Nanobody side chains at the surface of a bdelloid glutaredoxin domain

The site on this glutaredoxin domain-containing protein from Bdelloidea posed a problem of mixed chemistry. Aromatic and aliphatic side chains lay among amides, hydroxyls and charges, so a binder had to cover greasy surface without burying polar groups that lacked a partner. Every structure and outcome described here was computed, and none was measured.

The target sequence was: MSGSTKNFVNNKVSARRIMVFGKSKDPDSHQVKQILEQYLLPKDSYEWIDIETRQDCKQMENYFRTLCFTDRRQTPYIFIDQLYFGSLFELNLSHKDGSLKNVLLK

The starting nanobody sequence was: QVQLVESGGGSVQAGGSLRLSCAASGQTSSILSVGWFRQAPGKEREGVAALFIARGTLYYADSVKGRFTVSLDNAKNTVYLQMNSLKPEDTALYYCAAVARDRDSYGQPIVNMYWGQGTQVTVSA

A model of the two together, with the target as the first chain:
Amino acid sequence: MSGSTKNFVNNKVSARRIMVFGKSKDPDSHQVKQILEQYLLPKDSYEWIDIETRQDCKQMENYFRTLCFTDRRQTPYIFIDQLYFGSLFELNLSHKDGSLKNVLLK
Amino acid sequence: QVQLVESGGGSVQAGGSLRLSCAASGQTSSILSVGWFRQAPGKEREGVAALFIARGTLYYADSVKGRFTVSLDNAKNTVYLQMNSLKPEDTALYYCAAVARDRDSYGQPIVNMYWGQGTQVTVSA
């Protein structure tokens, strides 16, 4: 695993309150983006990064599995307050039960 | 800023049980998540189980669900992995790992991962 890939991910997860790594051709990533856009999040607290065409995409995905303690291989990877939150399933569940507003807008 | 020391590995027959311990020290209040990885010879390291402390949620790999349990003893700053119904394919070097808040050389908040030294688990048929 490249040290620059690890540093990039760690810095992004730390710099944004809500950080999403997704792929533009992935329907789950697209749906997560659509859900988050409904909350009108401050520009400086939210970032969505497309990793699909990056040269280090595979290395980055390998690191996500380590950082998130998971064997999950599907984008998107959602981090909130530096903590792995989940992917589409977890976000959508919180969105539909109304709890996501409190998580995102603390 | 966080040190992790594993213990509890060893050899056991299939169907047996082991409990791994991971003692955390240093800036333990900065830990966001803690859990276990394993690596068998010739394979990629894989996540086994984790506790996401701030959210109070647990993760288990599909291969260990129902057999392994991760837990935390706050008084001892120790994370446990209880491994039941062990199988030969559980044979691996098991690592404790933690994700914690830290600061970079410029004083800015970052997250870092910290790793223990690993403890060997061998399950014989």
């Amino acid at each position: 695993m490249s040290g620059s890939t690890k540093n990039f991910v760690n810095n992004k997860v730390s710099a944004r309150r809500i950080m999403v790594f997704g792929k533009s051709k992935d329907p789950d990533s697209h749906q997560v983006k659509q859900i988050l856009e409904q909350y009108l999040l401050p520009k400086d607290s939210y970032e969505w990064i497309d990793i699909e065409t990056r040269q280090d995409c595979k290395q980055m995905e390998n690191y996500f599995r380590t950082l998130c303690f998971t064997d999950r291989r599907q984008t998107p990877y959602i981090f909130i307050d530096q903590l792995y939150f989940g992917s589409l399933f977890e976000l959508n569940l919180s969105h539909k039960d109304g709890s996501l507003k409190n998580v995102l807008l603390k | 800023q966080v040190q992790l020391v594993e213990s509890g590995g060893g050899s056991v027959q299939a169907g047996g049980s082991l409990r791994l311990s991971c003692a955390a020290s240093g800036q333990t209040s900065s830990i966001l998540s803690v859990g276990w990885f394993r690596q068998a010879p010739g394979k990629e390291r894989e996540g086994v189980a984790a506790l996401f402390i701030a959210r109070g949620t647990l993760y288990y790999a599909d291969s260990v669900k129902g057999r392994f349990t991760v837990s935390l003893d706050n008084a001892k700053n120790t994370v446990y992995l209880q491994m039941n119904s062990l199988k030969p394919e559980d044979t691996a070097l098991y690592y404790c790992a933690a994700v914690a808040r830290d600061r970079d050389s410029y004083g800015q908040p970052i997250v870092n991962m910290y790793w223990g030294q690993g403890t060997q688990v061998t399950v014989s048929a």

Numbering runs sequentially along each chain and follows no antibody scheme. Every replacement was made in the binder, and each variant was built on and compared with the incumbent, the best design up to that point.

The first variant combined Leu32 to Met and Ser33 to Asp in CDR1. Put simply, it was predicted to stick about as tightly as the incumbent, the starting design. Met32 kept leucine's contact with target Gln82 and reached Leu83, while Asp33 lay against target Phe69 as serine had. Small gains and losses elsewhere may have cancelled out, and neither replacement was kept.

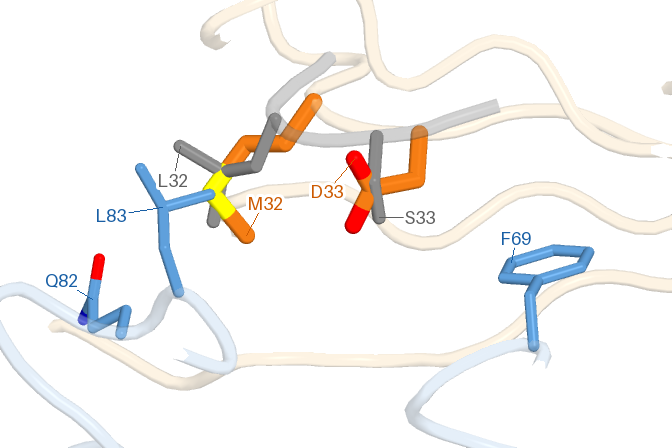
Leu32 to Met and Ser33 to Asp near target Phe69, Gln82 and Leu83, with old side chains gray, new ones orange and target residues blue. Throughout, dashed lines are the polar contacts of just the one model drawn; the description keeps to bonds found in a majority of the models.

For Phe52 to Val in CDR2 with Val111 to Lys in CDR3, predicted affinity fell far below the incumbent's. Phe52 had rested against target Leu83 and Tyr84. Val111 had met target Asn10 and Gln82, with a backbone hydrogen bond to Ser14. The variant could not be placed reliably, so lost aromatic surface and a poorly accommodated charge were both possible causes.

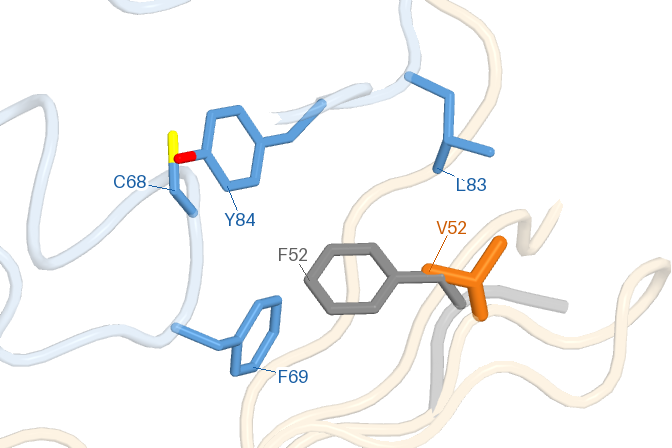
Phe52 to Val near target Cys68, Phe69, Leu83 and Tyr84, with the variant laid onto the earlier design's pose.

The variant carrying Arg55 to Gly in CDR2 and Pro109 to Arg in CDR3 was expected to bind less avidly than the incumbent. Arg55 had lain along target Leu83 and Phe85 and hydrogen-bonded to the Phe85 backbone, whereas Pro109 only grazed target Ser14. No dependable binding arrangement emerged. Glycine could not supply arginine's contacts, and either replacement might have loosened its loop.

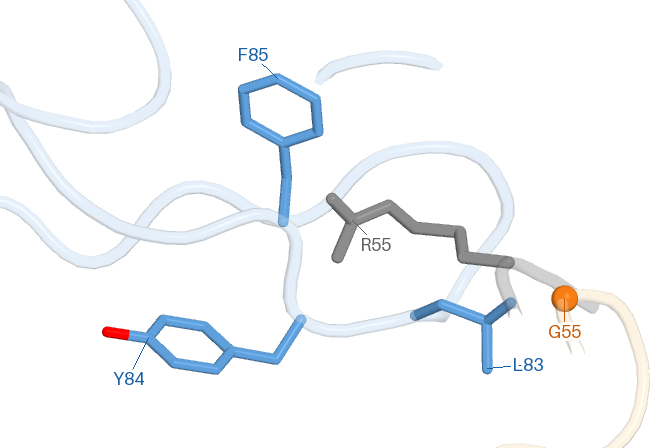
Arg55 to Gly beside target Leu83, Tyr84 and Phe85.

After Val34 to Ala in CDR1 and Ala97 to Val in CDR3, computed affinity stood below the incumbent's. Position 34 still brushed target Phe69, and Val97 pressed against that ring as alanine had. The contacts did not explain the decline. Crowding by the branched valine was possible, as was poorer support within the nanobody from the smaller Ala34.

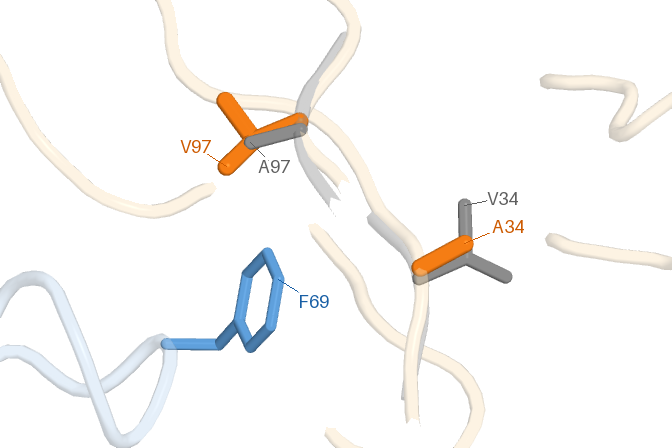
Ala97 to Val and Val34 to Ala around target Phe69.

Once Ala54 to Val in CDR2 and Val99 to Asn in CDR3 were made, the modelled grip was far looser than the incumbent's. Ala54 had only skimmed target Leu83, but Val99 had nestled against target Leu67 and Phe69. The new geometry was uncertain. An amide is costly to bury against hydrocarbon, which made Asn99 the likelier cause, although it was never tested alone.

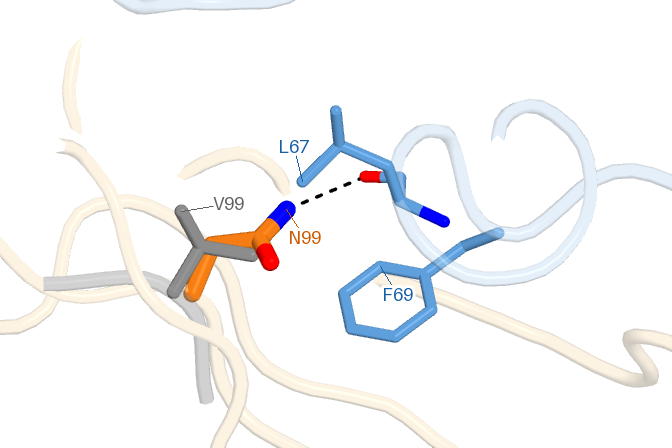
Val99 to Asn beside target Leu67 and Phe69.

Gly35 to Pro in CDR1, together with Tyr59 to Trp in CDR2, was predicted to make the binder stick far less tightly. Gly35 had lain at the edge of target Phe69. Tyr59 had covered target Phe69 and Thr70 and hydrogen-bonded to Thr70 and Asp71. With no trustworthy model of the complex, either a backbone distorted by proline or an oversized indole could have been responsible.

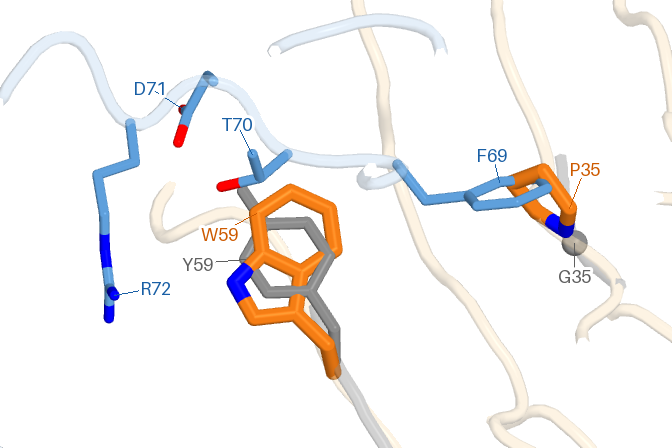
Tyr59 to Trp and Gly35 to Pro near target Phe69, Thr70, Asp71 and Arg72, with the variant laid onto the earlier design's pose.

For Ala50 to Asn and Phe52 to Ile, both in CDR2, the affinity prediction was a steep decline from the incumbent. Ala50 had presented its methyl group to target Phe69, and Phe52 its ring to target Leu83 and Tyr84. The variant found no convincing position. Asparagine may have been too large and polar beside Phe69, though the branched isoleucine could also have contributed.

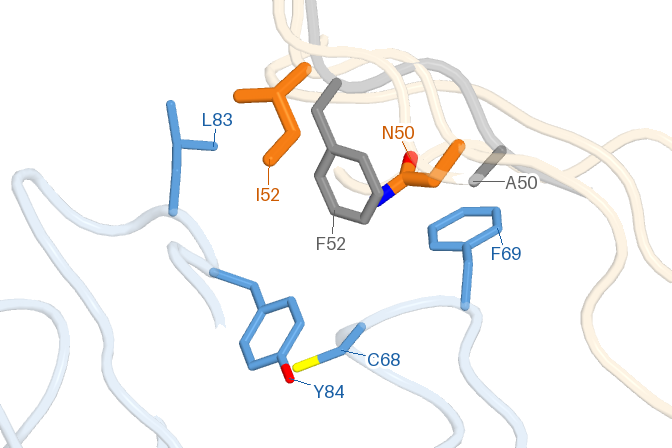
Phe52 to Ile and Ala50 to Asn near target Cys68, Phe69, Leu83 and Tyr84.

The variant with Tyr59 to Ile in CDR2 and Arg101 to Asn in CDR3 was expected to bind much as the incumbent did. Ile59 gave up tyrosine's hydrogen bonds and only brushed target Cys68 and Phe69. Asn101 lost arginine's hydrogen bonds to target Gln82 and the Asp81 backbone. These bonds apparently added little, perhaps because water could replace them. The incumbent stayed.

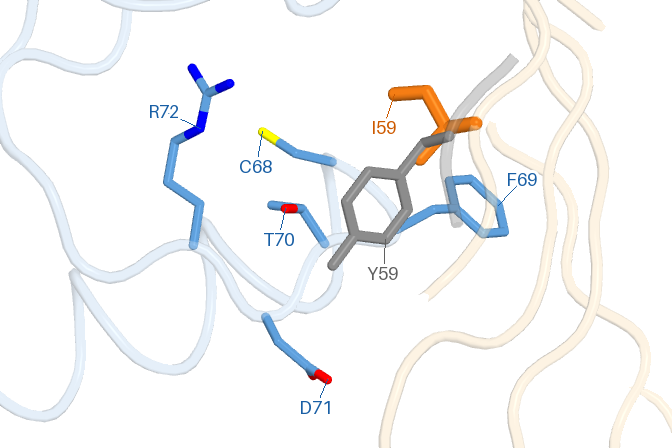
Tyr59 to Ile beside the target stretch from Cys68 to Arg72.

After Ala54 to Ser and Arg55 to Tyr in CDR2, predicted affinity stood level with the incumbent's. Ser54 remained marginal to target Leu83. Tyr55 covered target Leu83 and Phe85 as arginine had, and hydrogen-bonded to the backbone of target Ile80 instead of Phe85. The ring seemed a fair substitute for arginine's long side chain, but the pair was not adopted.

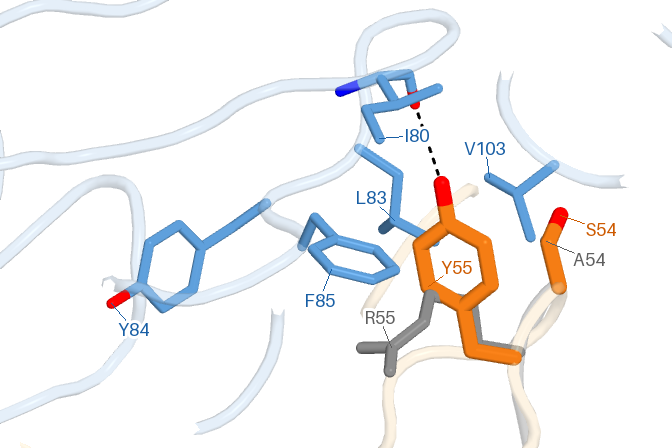
Arg55 to Tyr and Ala54 to Ser near target Ile80, Leu83, Tyr84, Phe85 and Val103.

Once Leu32 to Met in CDR1 and Pro109 to Asn in CDR3 were made, the computed grip was about as tight as the incumbent's. Met32 again added target Leu83 to its Gln82 contact, and binder Val111 again slipped from target Asn10. Asn109 merely grazed target Ser14, as proline had, suggesting that proline was dispensable there. Neither replacement was retained.

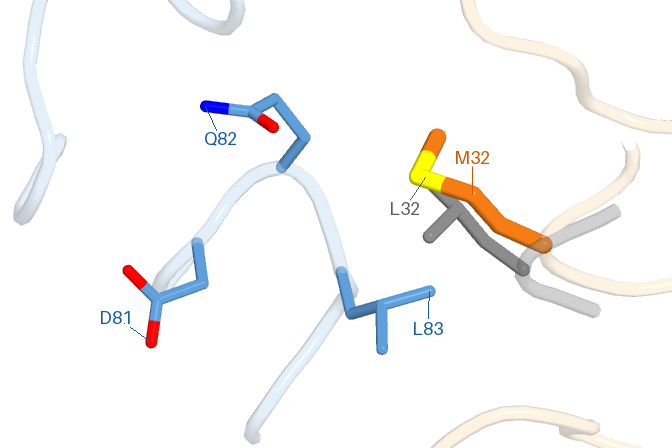
Leu32 to Met beside target Asp81, Gln82 and Leu83.

Put simply, Tyr59 to Val in CDR2 with Ala98 to Val in CDR3 was predicted to make the binder stick less tightly. Tyr59 had spanned target Phe69 to Asp71, while Ala98 had made only slight contact with Phe69. The variant's placement was unreliable. Since isoleucine had been tolerated at 59, added bulk at 98 was a plausible cause, although Val59 might simply have been too short.

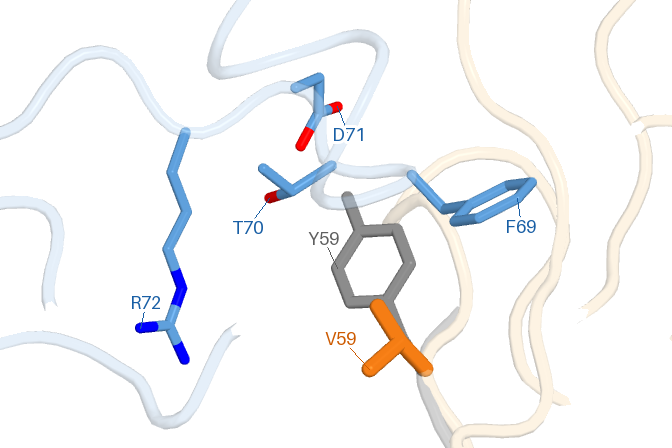
Tyr59 to Val beside target Phe69, Thr70, Asp71 and Arg72.

For Leu32 to His in CDR1 and Phe52 to Ser in CDR2, predicted affinity showed no real departure from the incumbent, which stayed. Ser52 made no lasting contact where phenylalanine had met target Leu83 and Tyr84. His32 hydrogen-bonded to the target Gln82 backbone and, along with binder Ala54, settled against Leu83, possibly compensating. The ring at 52 was therefore not indispensable, which cast more suspicion on the earlier Lys111 and Asn50.

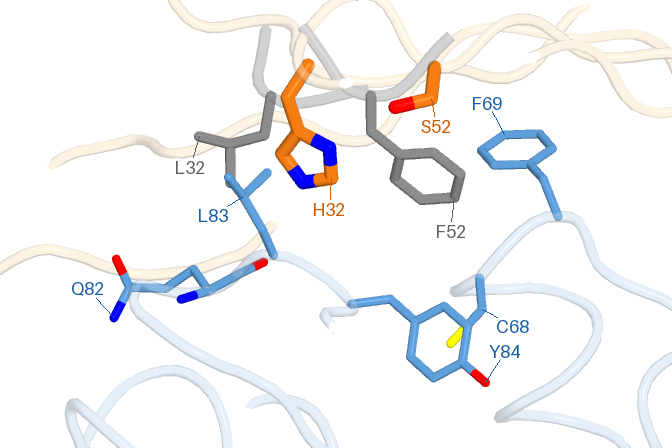
Leu32 to His and Phe52 to Ser near target Cys68, Phe69, Gln82, Leu83 and Tyr84.

The variant with Phe52 to Met and Ala54 to Ser in CDR2 was expected to bind about as avidly as the incumbent. Met52 left target Leu83 and Tyr84 and lightly touched Cys68 and Phe69, while Ser54 stayed at the fringe of Leu83. Binder Arg55 gained hydrogen bonds to the backbones of target Ile80 and Tyr84, perhaps offsetting the lost ring. This pair was also set aside.

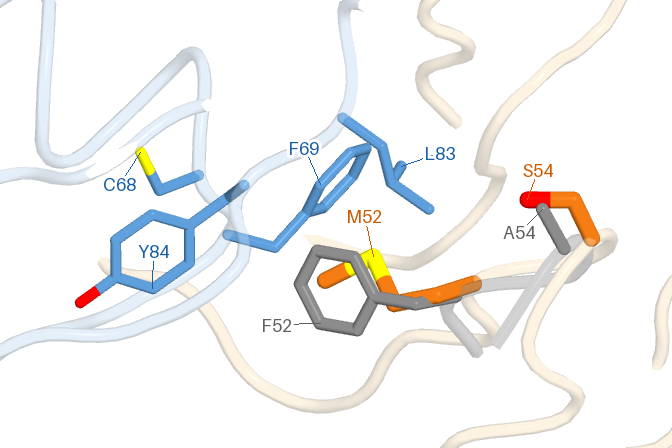
Phe52 to Met and Ala54 to Ser near target Cys68, Phe69, Leu83 and Tyr84.

After Tyr59 to Phe in CDR2 and Ala97 to Ile in CDR3, computed affinity stood far below the incumbent's. Both original residues had touched target Phe69, and no credible complex was obtained. Phenylalanine lacked the hydroxyl that could bond to target Thr70 and Asp71, but so had the tolerated Ile59. Crowding at 97 was the more consistent inference, since valine there had accompanied a smaller decline.

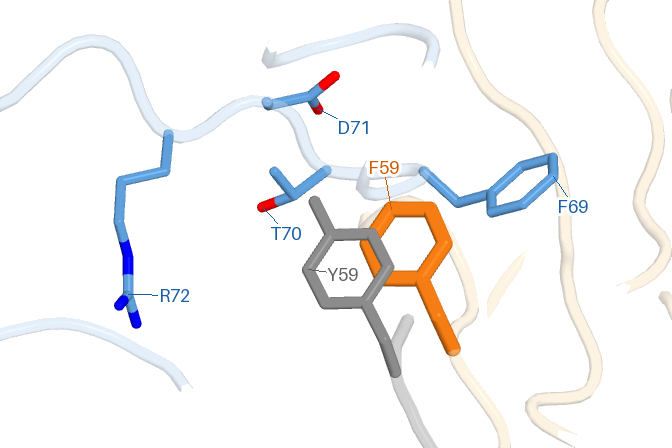
Tyr59 to Phe beside target Phe69, Thr70, Asp71 and Arg72.

Once Ala54 to Lys in CDR2 and Val111 to Ile in CDR3 were made, the binder was predicted to grip more tightly than the incumbent. Lys54 lay against target Leu83, which alanine had scarcely reached. Ile111 kept valine's contacts with target Asn10, Ser14 and Gln82 and extended to Val13 and Leu67. Both appeared to bury more hydrocarbon, so the credit could not be divided. This variant became the incumbent.

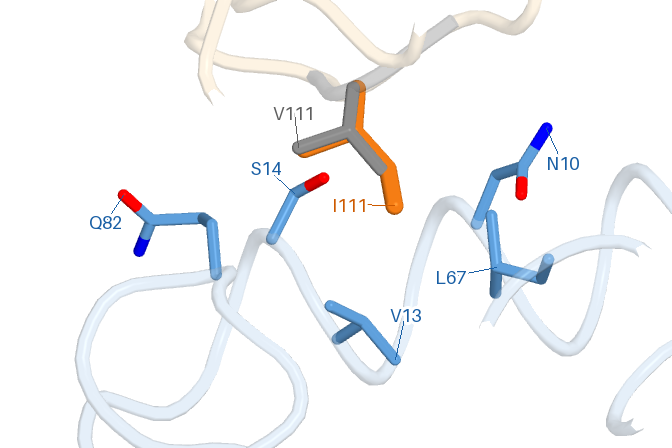
Val111 to Ile among target Asn10, Val13, Ser14, Leu67 and Gln82.

Arg55 to Tyr with Thr57 to Arg, both in CDR2, was predicted to make the binder stick more tightly than the new incumbent. Arg55 had been touching target Phe85 and bonding to the Tyr84 backbone; Tyr55 spread across target Leu83, Phe85 and Val103. Thr57 had lacked a stable partner, whereas Arg57 formed a salt bridge with target Glu90. Binder Lys54 also paired with target Asp81, and framework Glu44 with target Arg65. Tyr55 had brought no gain beside Ser54, so the benefit probably came from Arg57 or from the combination. Both replacements were carried forward.

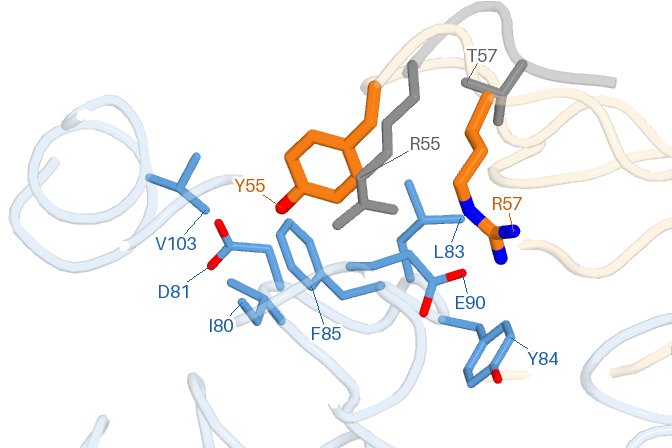
Arg55 to Tyr and Thr57 to Arg near target Asp81, Leu83, Phe85, Glu90 and Val103.

For Leu32 to Gly in CDR1 and Arg101 to Tyr in CDR3, predicted affinity dropped far below the incumbent's. Gly32 lost leucine's contact with target Gln82 and hardly reached Leu83. Tyr101 traded arginine's hydrogen bonds for one to the Gln82 backbone and lay over Gln82 and Leu83. Binder Phe52 left Leu83, and Ile110 and Ile111 lost contacts with target Asn10 and Ser14, respectively. A more flexible CDR1 or the new ring may have unseated CDR3.

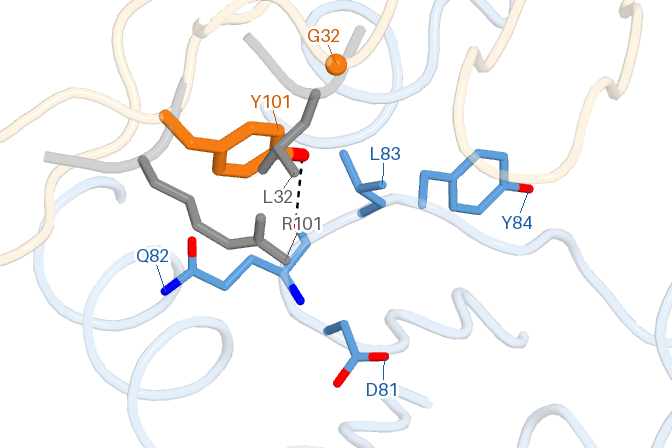
Arg101 to Tyr and Leu32 to Gly beside target Asp81, Gln82, Leu83 and Tyr84.

The variant with Phe52 to Tyr in CDR2 and Met113 to Ile in CDR3 was expected to bind much as the incumbent did. Tyr52 kept target Leu83 and Tyr84 and hydrogen-bonded to the Cys68 backbone, but lost close contact with Phe69. Ile113 kept target Thr66 and Leu67 and exchanged Phe69 for Tyr63. These looked like even trades, and the incumbent remained.

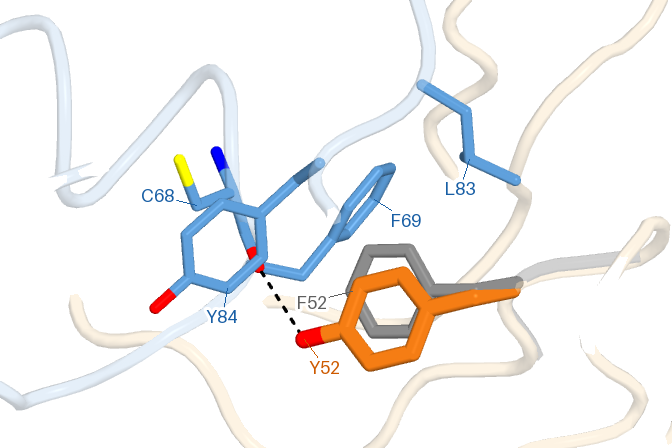
Phe52 to Tyr among target Cys68, Phe69, Leu83 and Tyr84.

After Tyr55 to His in CDR2 and Ile111 to Lys in CDR3, computed affinity stood far below the incumbent's. His55 retained target Leu83 but lost Phe85 and Val103. Lys111 kept target Asn10, lost Val13, Leu67 and Gln82, and made its backbone hydrogen bond with Tyr63 instead of Ser14. The salt bridge from binder Lys54 to target Asp81 also disappeared. Both variants containing Lys111 had fared very poorly, suggesting that this partly greasy recess disfavored the charge, though His55 may have shared the blame.

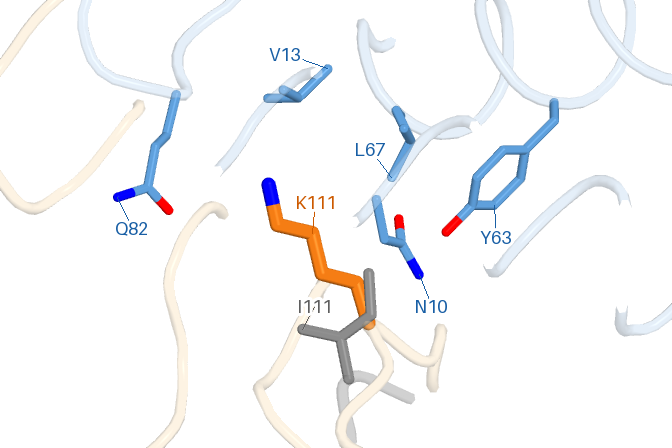
Ile111 to Lys near target Asn10, Val13, Tyr63, Leu67 and Gln82, with the old binder laid onto the new pose.

The best design overall carried Ala54 to Lys, Arg55 to Tyr, Thr57 to Arg and Val111 to Ile. It was predicted to bind far better than the starting nanobody, with moderate confidence in the modelled interface.

Its sequence was: QVQLVESGGGSVQAGGSLRLSCAASGQTSSILSVGWFRQAPGKEREGVAALFIKYGRLYYADSVKGRFTVSLDNAKNTVYLQMNSLKPEDTALYYCAAVARDRDSYGQPIINMYWGQGTQVTVSA

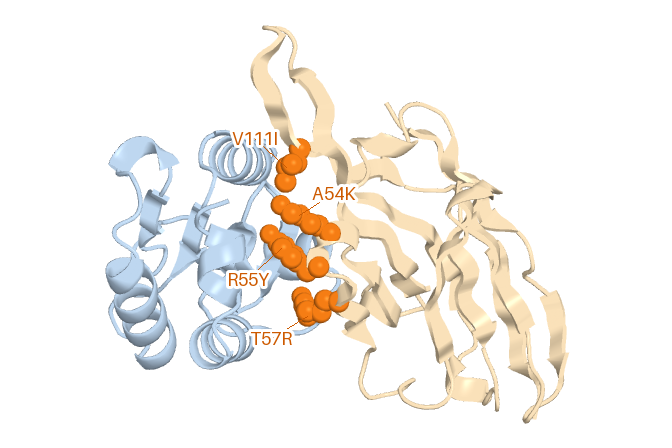
The whole final complex, with the target pale blue, the binder pale orange and side chains that differ from the start shown as orange spheres.

The predictions favored a close, largely nonpolar fit around target Thr66, Leu67 and Phe69. Binder Ala50, Ala97 and Val99 supplied small side chains there, flanked by Phe37, Met113 and Trp115. They also favored a branched hydrocarbon, preferably isoleucine, at binder position 111, reaching target Val13 and Leu67 with its backbone bonded to Ser14. In CDR2, the favored arrangement was Tyr55 over target Leu83, Phe85 and Val103, with Lys54 and Arg57 facing target Asp81 and Glu90. Binder positions 32, 52, 59 and 101 contributed contacts but each tolerated at least one quite different side chain.

The predictions argued against lysine at binder position 111, extra bulk at 97 or 98, asparagine at 50 or 99, proline at 35, and glycine at 32 or 55. Because every variant paired two replacements, these were inferences, best supported at 97 and 111, where the pattern recurred with different partners.